Interviewer: The target is AmmeMemoRadiSam system protein B from Thermococci, possibly just one domain of it.

Target sequence: MVIASTDMMHYGYAYGYMPFRARGDDLLGRIREWDFRVIQKILEFDYKGMFDEIRKMDHTMCGPGGVATAIVFSRLSGAVEAEVLHYTTSFEVSRSTDAIVGYVSIVMRKA

Starting minibinder: SNLLVDVELDDDGELVATVLDEDRRGVELYIVMLWEDDFGESIYLVKYLDKDGEWEPVAAVHIDADKNVTILLANN

Predicted complex (target, then binder):
């Protein structure tokens, strides 16, 4: 069993990264959708596709190399299933829309 | 079995793996590139030859375009 945790999008004026705009109640959903384009590649054990998506989106994900090595080791250890354990944003704590960070934890395991 | 190794880039930019376990210095290591893209990303696997003659993974390594190295050890 391998667990990968990392920071995803760094959204907002404070980060100089606003690939879209949305109303307050839609914003968190749009951020999640954005992050899940990358997360989906991770769930497929597709580290090549993960790097491709990050590049296309100019995504601000932290530590993609660490996630890539986790994918490699999980597969070598017989992992066939990947699942998001938790996804949240900094808004859950800070209540700020000027700077929002997505967070994900993913488990990779045998069936 | 657990094998303690260190992995780093040498002065020529080549990966070098070293057995840290003093009692296991004679253990044979093998480094293989799993993937490299046109943008400077690369991934390697480090294996060791165990006492039964089987190659066992001990580390996965990612190197980015700026030569930053990320290592995941099998038993950490």
């Amino acid at each position: 069993m391998v667990i990968a945790s990392t920071d995803m999008m760094h959204y907002g004026y404070a980060y100089g990264y606003m690939p879209f705009r949305a109303r307050g109640d839609d914003l968190l959903g749009r951020i999640r959708e954005w992050d899940f384009r990358v997360i989906q590649k991770i769930l497929e054990f597709d580290y090549k596709g993960m790097f491709d998506e990050i590049r296309k989106m100019d995504h601000t994900m932290c530590g993609p190399g660490g996630v890539a090595t986790a994918i490699v080791f999980s597969r070598l250890s017989g992992a066939v299933e990947a699942e998001v354990l938790h996804y949240t944003t900094s808004f859950e704590v800070s209540r700020s829309t000027d700077a929002i960070v997505g967070y994900v934890s993913i488990v990779m395991r045998k069936a | 079995s657990n094998l303690l190794v260190d992995v780093e880039l040498d002065d020529d930019g080549e990966l070098v793996a070293t057995v840290l376990d003093e009692d296991r210095r004679g253990v044979e290591l093998y480094i293989v590139m799993l993937w490299e893209d046109d943008f400077g990303e690369s991934i390697y696997l480090v294996k060791y030859l165990d006492k039964d003659g089987e190659w066992e993974p001990v580390a996965a390594v990612h190197i980015d375009a700026d030569k930053n190295v990320t290592i995941l050890l099998a038993n950490n």

Designer: Every structure and change in binding here is computed, not measured.

Interviewer: What is your verdict on the binder swaps W35I, F39Q, E41F and P57F together: help, hindrance or neither?

Designer: A large predicted hindrance against the starting design, our baseline. There, the binder's Trp35, in strand 3, lies against the target's Tyr47, Lys48 and Phe51. Its loop residue Phe39 meets target Arg55, Glu41 in strand 4 meets Phe51, and Pro57 in strand 5 meets Leu76. The mutant has no reliable docking position, so its contacts are unknown. Losing tryptophan's broad ring could matter, but I can't separate the swaps.

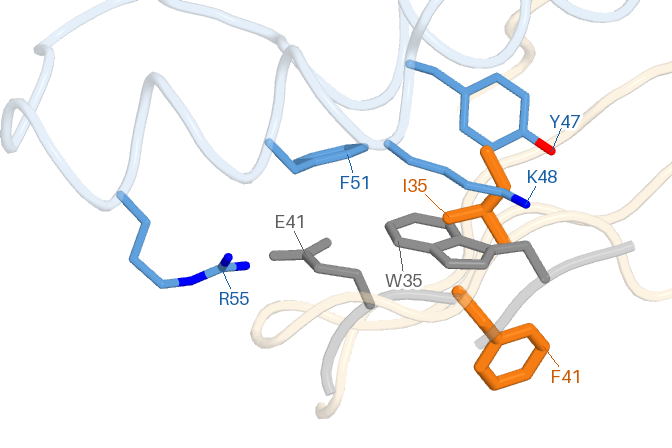
W35I and E41F overlaid on the baseline pose by Tyr47, Lys48, Phe51 and Arg55, with old side chains gray, new ones orange and target residues blue. In every panel, a dashed line is a polar contact in that particular model; only those that persist from model to model count as bonds in the text.

Interviewer: Which is predicted to bind more tightly, the F39E and A60M mutant or the baseline?

Designer: The baseline, by far. The binder's Ala60, in strand 5, nestles against Thr69, Val72 and Phe73 on a target helix, where methionine may not fit. Glutamate at 39 could in principle pair with target Arg55, but gives up the ring resting there. No convincing complex emerges.

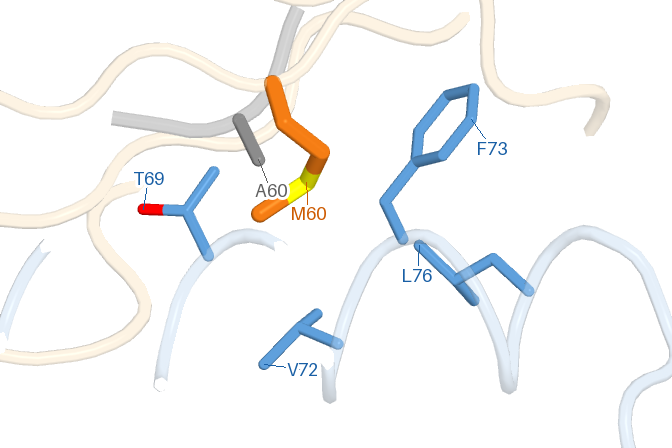
A60M beside target Thr69, Val72, Phe73 and Leu76.

Interviewer: Where does W35I with A74L land relative to the baseline?

Designer: Far below it in predicted binding, with its placement unresolved. Isoleucine stays hydrophobic but offers less surface than Trp35 for the target's Tyr47 and Phe51. Leucine also enlarges the binder's Ala74, a loop residue already touching target Phe73. Either could be responsible.

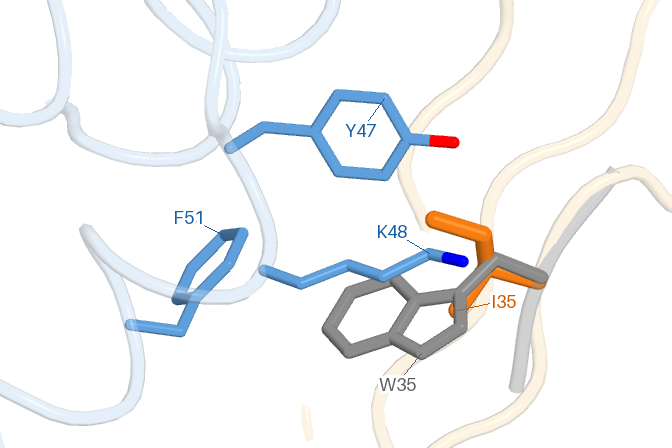
W35I overlaid on the baseline pose by target Tyr47, Lys48 and Phe51.

Interviewer: Do V61W and L72H reduce predicted affinity?

Designer: Yes, sharply. The binder's Leu72, in strand 6, sits against target Thr69, Ala70 and Phe73, while Val61 in strand 5 only grazes Thr69. A polar ring at 72 and a much larger one at 61 may disrupt that fit, though the docking is too uncertain to show how.

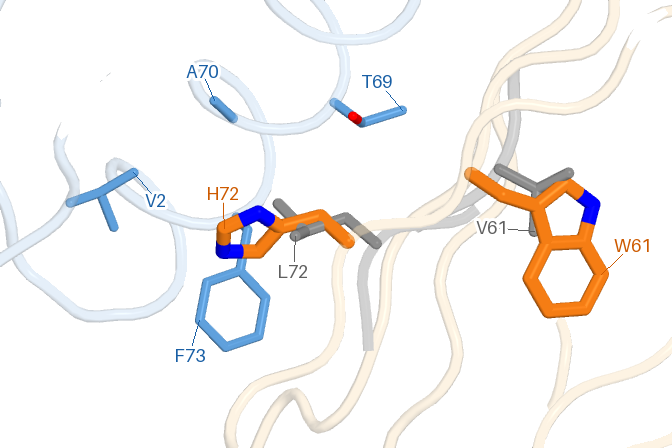
L72H and V61W near target Val2, Thr69, Ala70 and Phe73.

Interviewer: Does a mutant with I43L and L72Y gain or lose affinity?

Designer: It is predicted to lose a great deal, and finds no dependable fit. The binder's Ile43, in strand 4, touches target Tyr47, and leucine keeps its size while shifting the branch. Tyrosine is the bigger change, and I suspect its rigid ring crowds the target helix at Thr69 and Ala70.

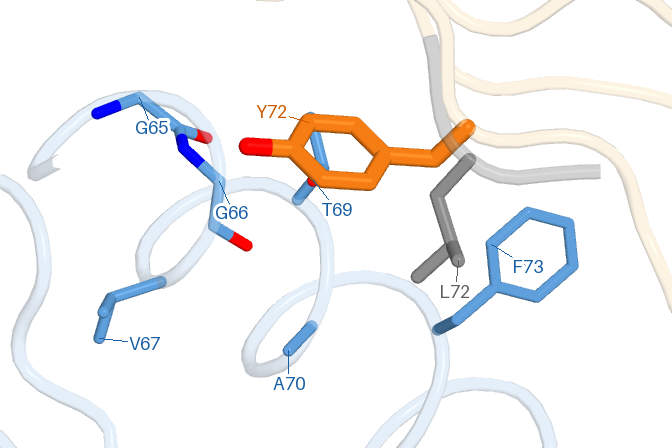
L72Y overlaid on the baseline pose by target Gly65, Gly66, Val67, Thr69, Ala70 and Phe73.

Interviewer: Are A59Y and A74L a help or a hindrance?

Designer: A major hindrance, the prediction says. Both binder alanines border target Phe73, with Ala59 in strand 5 just brushing it. Bigger side chains might cover more of that ring, but need room. With no credible arrangement to inspect, crowding is only a guess.

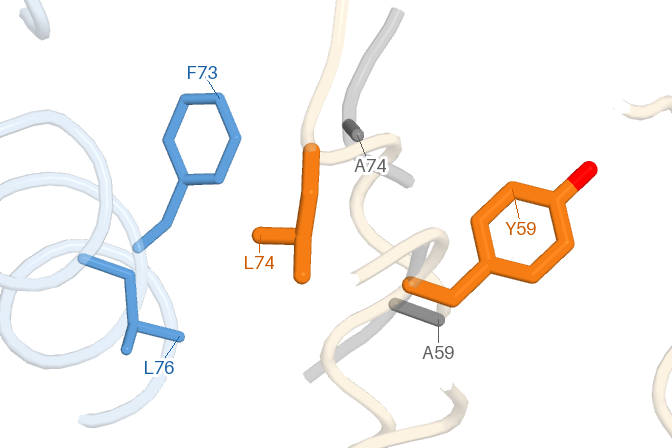
A74L and A59Y near target Phe73 and Leu76.

Interviewer: Compare F39Y plus P57V with the baseline. Which binds more tightly?

Designer: The mutant is predicted to, so it becomes the baseline. The binder's Tyr39 keeps a ring against target Arg55, a favorable partner for aromatics. Val57 retains proline's contact with Leu76 and also reaches Phe73, although binder Ala60 loses Val72. Valine suits both a strand and this hydrophobic patch, which may explain the gain, but the hydroxyl at 39 could contribute.

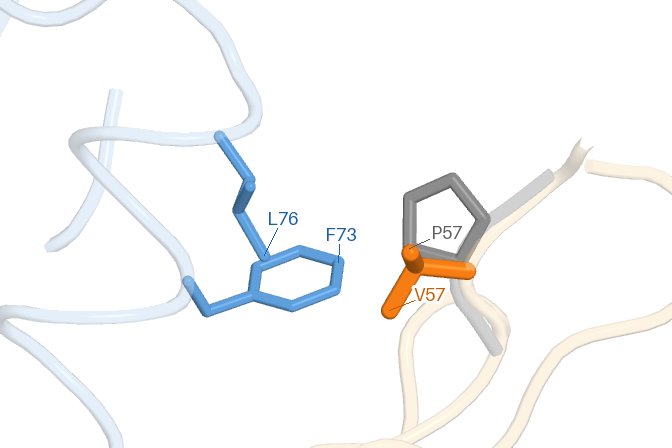
P57V beside target Phe73 and Leu76.

Interviewer: Where do L34V and H62N put the design?

Designer: Far below the new baseline, computationally. The binder's Leu34, in strand 3, contacts target Val72, and His62 in strand 5 spans Phe51 and Gly65. Both replacements are smaller and might leave gaps, but the mutant can't be placed with any certainty.

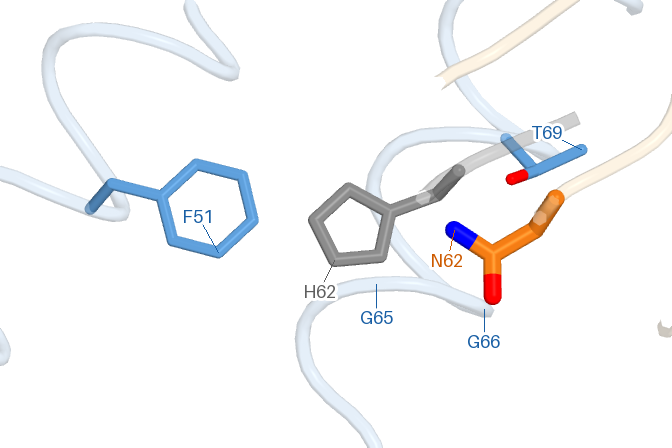
H62N near target Phe51, Gly65, Gly66 and Thr69.

Interviewer: Do L45K and T70L lower affinity?

Designer: Yes, the expected drop is steep, and the binding mode is unclear. Lysine brings charge to strand 4, where the binder's Leu45 meets the target's hydrophobic Leu76. The binder's Thr70, in strand 6, lies against target Gly65 and Gly66. Glycines let a partner approach the backbone closely, so leucine may be too large there.

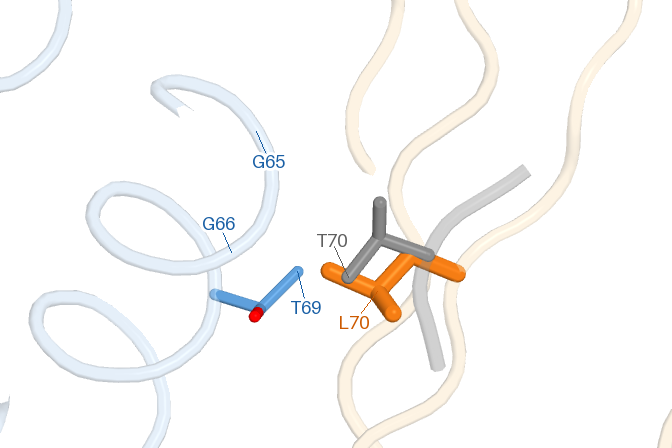
T70L beside target Gly65, Gly66 and Thr69.

Interviewer: Is affinity gained or lost with Y39E and A60Y?

Designer: Lost, heavily, in the prediction, and no clear pose remains. Again the binder gives up its ring at target Arg55 while enlarging Ala60, which now touches Thr69. Both mutants with a bulky residue at 60 also carry Glu39, so the two explanations stay entangled.

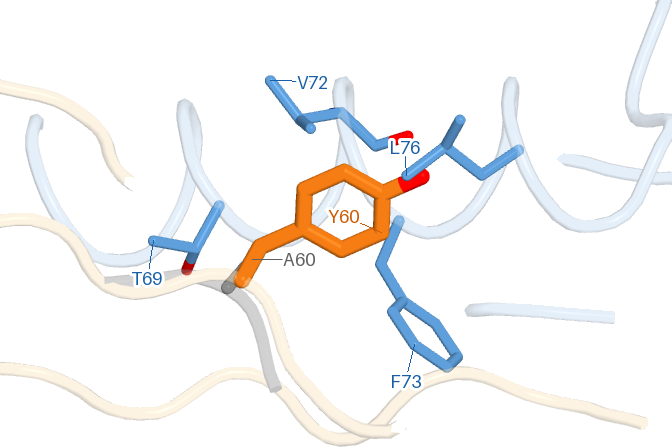
A60Y overlaid on the baseline pose by target Thr69, Val72, Phe73 and Leu76.

Interviewer: What is your verdict on I43M with L72F?

Designer: A severe predicted hindrance. In this baseline, binder Ile43 touches target Tyr47 and Val72, and binder Leu72 touches Thr69 and Phe73. Both swaps stay hydrophobic, yet the docking becomes unreliable, suggesting shape matters. This is another ring at 72 faring poorly, though flexible methionine may share the blame.

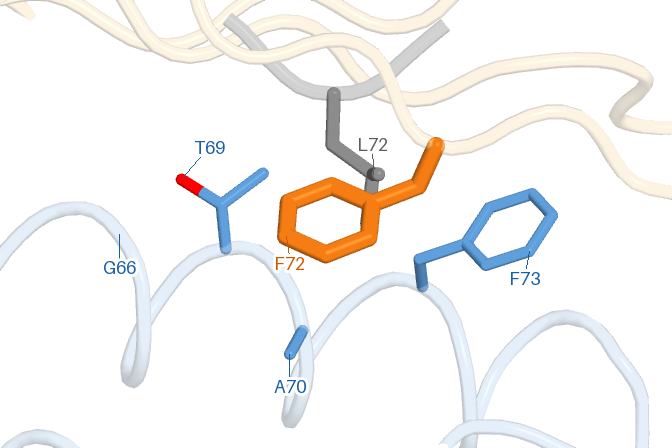
L72F near target Gly66, Thr69, Ala70 and Phe73.

Interviewer: Which binds more tightly, V61T with L72I or the baseline?

Designer: The baseline, by a clear predicted margin. The binder's Thr61 skims target Thr69 just as valine does. Ile72 keeps Thr69 and Phe73 and adds Ala70, while binder Ala60 trades Thr69 for Phe73. These contacts don't explain the decline.

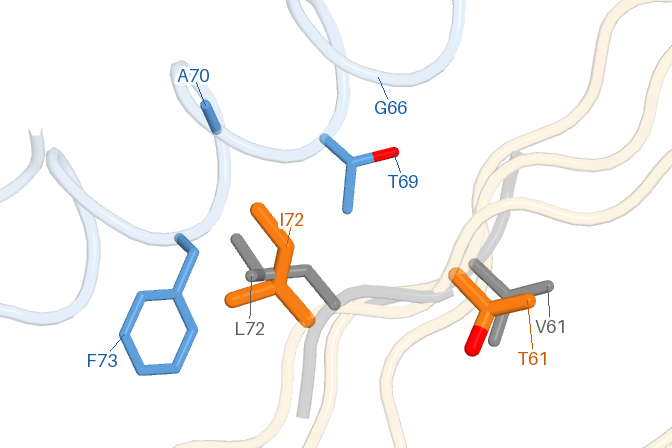
L72I and V61T near target Gly66, Thr69, Ala70 and Phe73.

Interviewer: Where does the combination of L34I, I43H, V61H and H62L land?

Designer: Far below the baseline in modelled binding, without a trustworthy orientation. It puts polar histidine where binder Ile43 meets target Tyr47 and Val72, and removes the histidine beside Phe51 and Gly65. It also reshapes the binder near Val72 and Thr69, so no single cause stands out.

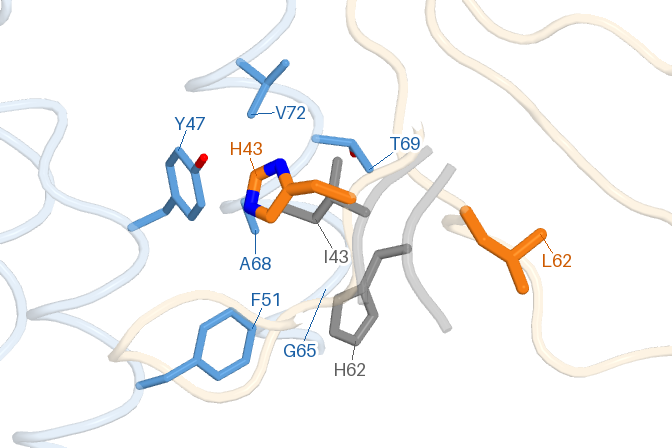
H62L and I43H overlaid on the baseline pose by target Tyr47, Phe51, Gly65, Ala68, Thr69 and Val72.

Interviewer: Do M33E and Y39F reduce affinity?

Designer: Yes, drastically, according to the prediction, which settles on no firm complex. Phenylalanine at 39 already sits against target Arg55 in the starting design, so suspicion falls on M33E. The binder's Met33, in strand 3, makes no consistent target contact, but a charge there might unsettle the binder itself. The contacts can't confirm that.

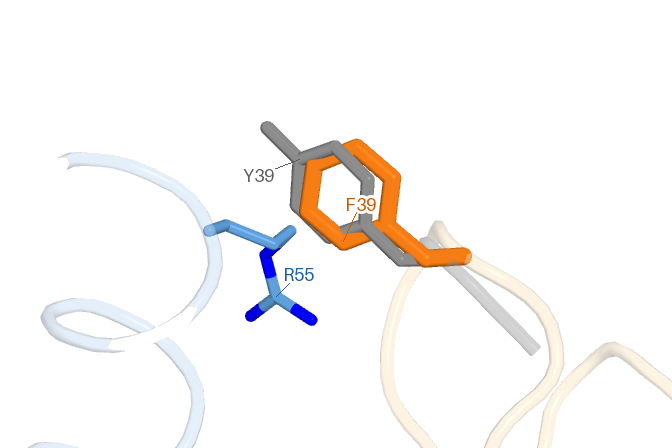
Y39F overlaid on the baseline pose beside target Arg55.

Interviewer: Does the mutant carrying L20V, L34E, L45V and V58A gain or lose affinity?

Designer: It gains predicted affinity, and all four swaps carry forward. The binder's Val45 keeps target Leu76, so a smaller hydrophobe seems sufficient. Glu34 exchanges leucine's firm contact with Val72 for glancing ones with Tyr47, Val72 and Leu76. In strand 5, binder Ala58 now brushes Phe73, and Ala60 regains it. Loop position 20 stays out of steady contact. Trimming may let the sheet sit better, but no swap earns individual credit.

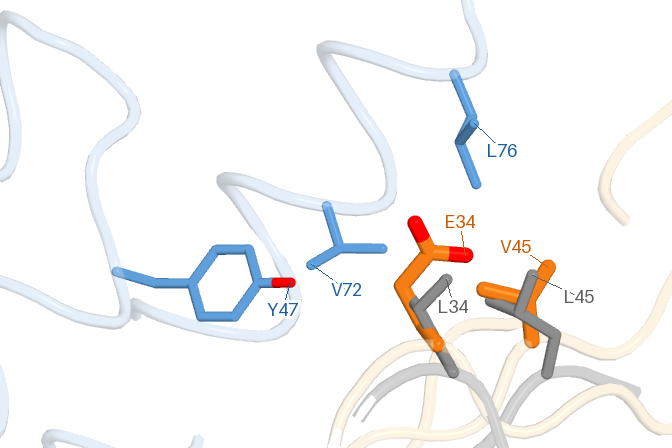
L34E and L45V near target Tyr47, Val72 and Leu76.

Interviewer: E41D and T70S: help, hindrance or neither?

Designer: A predicted help, giving us a new baseline. The binder's Asp41 keeps glutamate's contact with target Phe51 and adds a salt bridge to Arg55, perhaps because the shorter chain positions the charge better. Ser70 stays against Gly65 but releases Gly66. A small residue plausibly suits that close approach, so either swap could be helping.

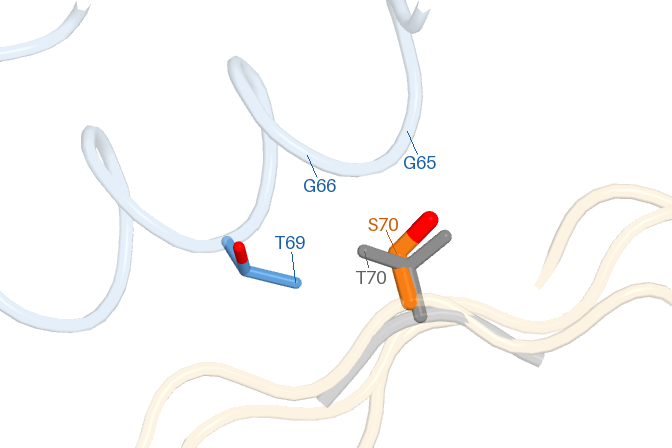
T70S beside target Gly65, Gly66 and Thr69.

Interviewer: Compare W35L plus I43W with the baseline. Which holds the target more tightly?

Designer: The baseline is predicted to, by a wide margin. The binder's Trp35 and Ile43 both touch target Tyr47, so this effectively moves the big ring within one patch. The resulting placement is doubtful. Leucine may leave Lys48 and Phe51 poorly covered, while tryptophan may crowd Val72.

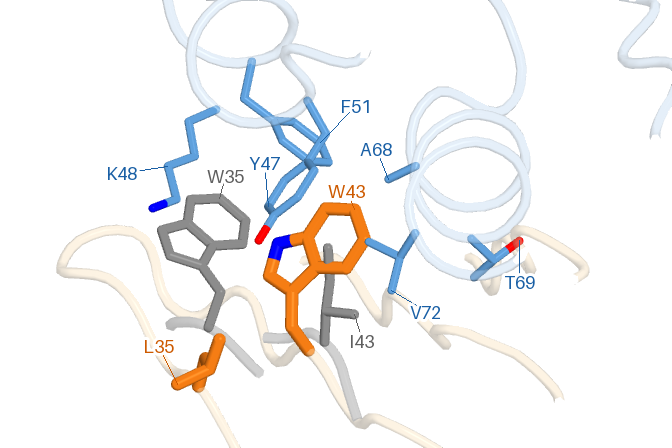
W35L and I43W overlaid on the baseline pose by target Tyr47, Lys48, Phe51, Ala68, Thr69 and Val72.

Interviewer: Where does L72Q with L73Q land?

Designer: Above the baseline in predicted binding, so it takes over. The binder's Gln72 meets target Thr69, Ala70 and Phe73, as leucine does. Glutamine is polar but slim and flexible, which may suit this spot better than rings or isoleucine. Loop residue Gln73 newly grazes target Phe73. Elsewhere, binder Ala60 regains Val72, while His62 loses Phe51, Ser70 loses Gly65 and Ala74 loses Phe73. That mixed picture doesn't fully account for the gain.

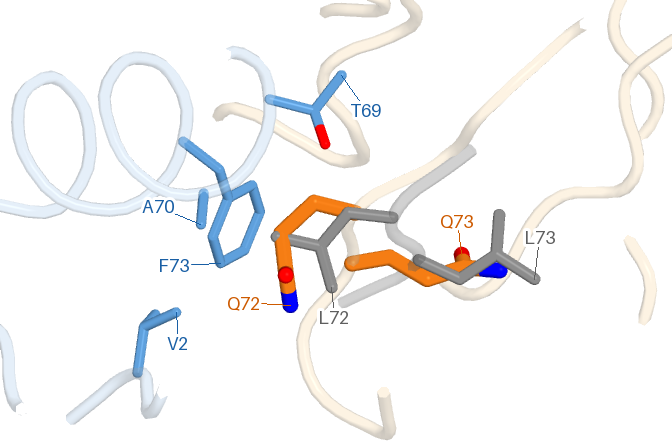
L72Q and L73Q near target Val2, Thr69, Ala70 and Phe73.

Interviewer: Do W35D and V57Y reduce affinity?

Designer: Yes, the computed loss is large, and the binder adopts a different pose. Asp35 keeps none of tryptophan's contacts with target Tyr47, Lys48 and Phe51, and Tyr57 loses valine's with Phe73 and Leu76. Neither finds a steady new partner. A small charged group is probably a poor substitute on that aromatic surface, and tyrosine may be too bulky at 57.

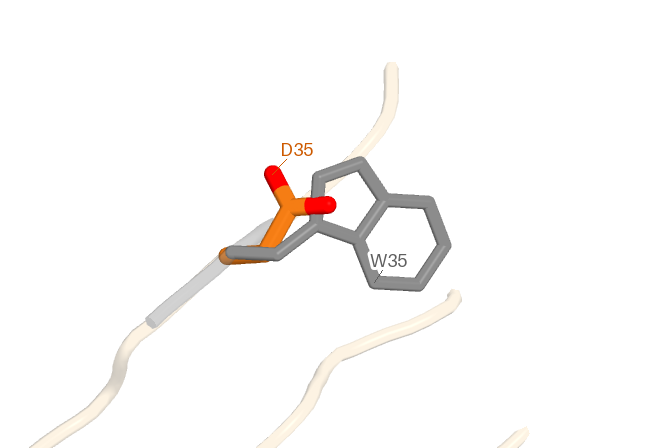
W35D with the old binder laid onto the new pose, where no target residue is near enough to draw.

Interviewer: Which design is best overall?

Designer: The baseline carrying L20V, L34E, F39Y, E41D, L45V, P57V, V58A, T70S, L72Q and L73Q. Its predicted binding is far better than the start's, and its interface is modelled with confidence.

Final sequence: SNLLVDVELDDDGELVATVVDEDRRGVELYIVMEWEDDYGDSIYVVKYLDKDGEWEVAAAVHIDADKNVSIQQANN

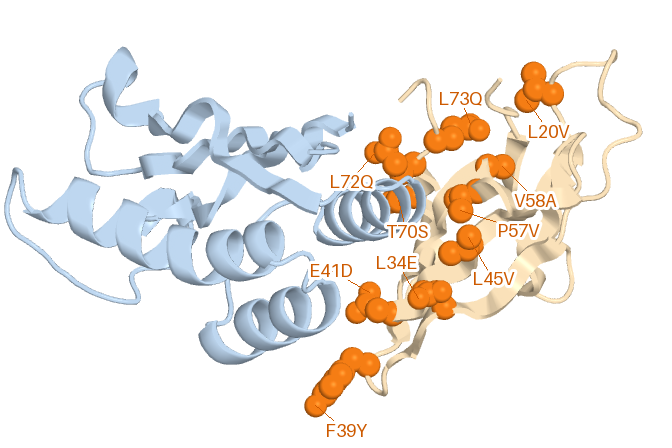
The whole final complex, with the target pale blue, the binder pale orange and side chains that differ from the start as orange spheres.

Interviewer: What does this target want from a binder?

Designer: The predictions favor a sheet fitted closely against its helices. Keep the binder's Trp35 over target Tyr47, Lys48 and Phe51, with Ile43 against Tyr47 and Val72. For target Arg55, they favor an aromatic at 39 and the salt bridge from Asp37 in strand 3. Asp41 rests on Phe51, though its own salt bridge is absent from the final model.

Along the target's stretch from Gly65 to Leu76, modest side chains fare best: binder Val45 and Val57 at Leu76, Ala60 against Thr69, Val72 and Phe73, His62 at Gly65, a small residue at 70, and flexible Gln72 against Thr69, Ala70 and Phe73.

They argue against replacing Trp35, putting glutamate at 39, placing rings at 43, 57 or 72, and enlarging 60, 70 or 74. Since every swap comes with others, these are inferences from combinations, and the patterns that recur deserve the most weight.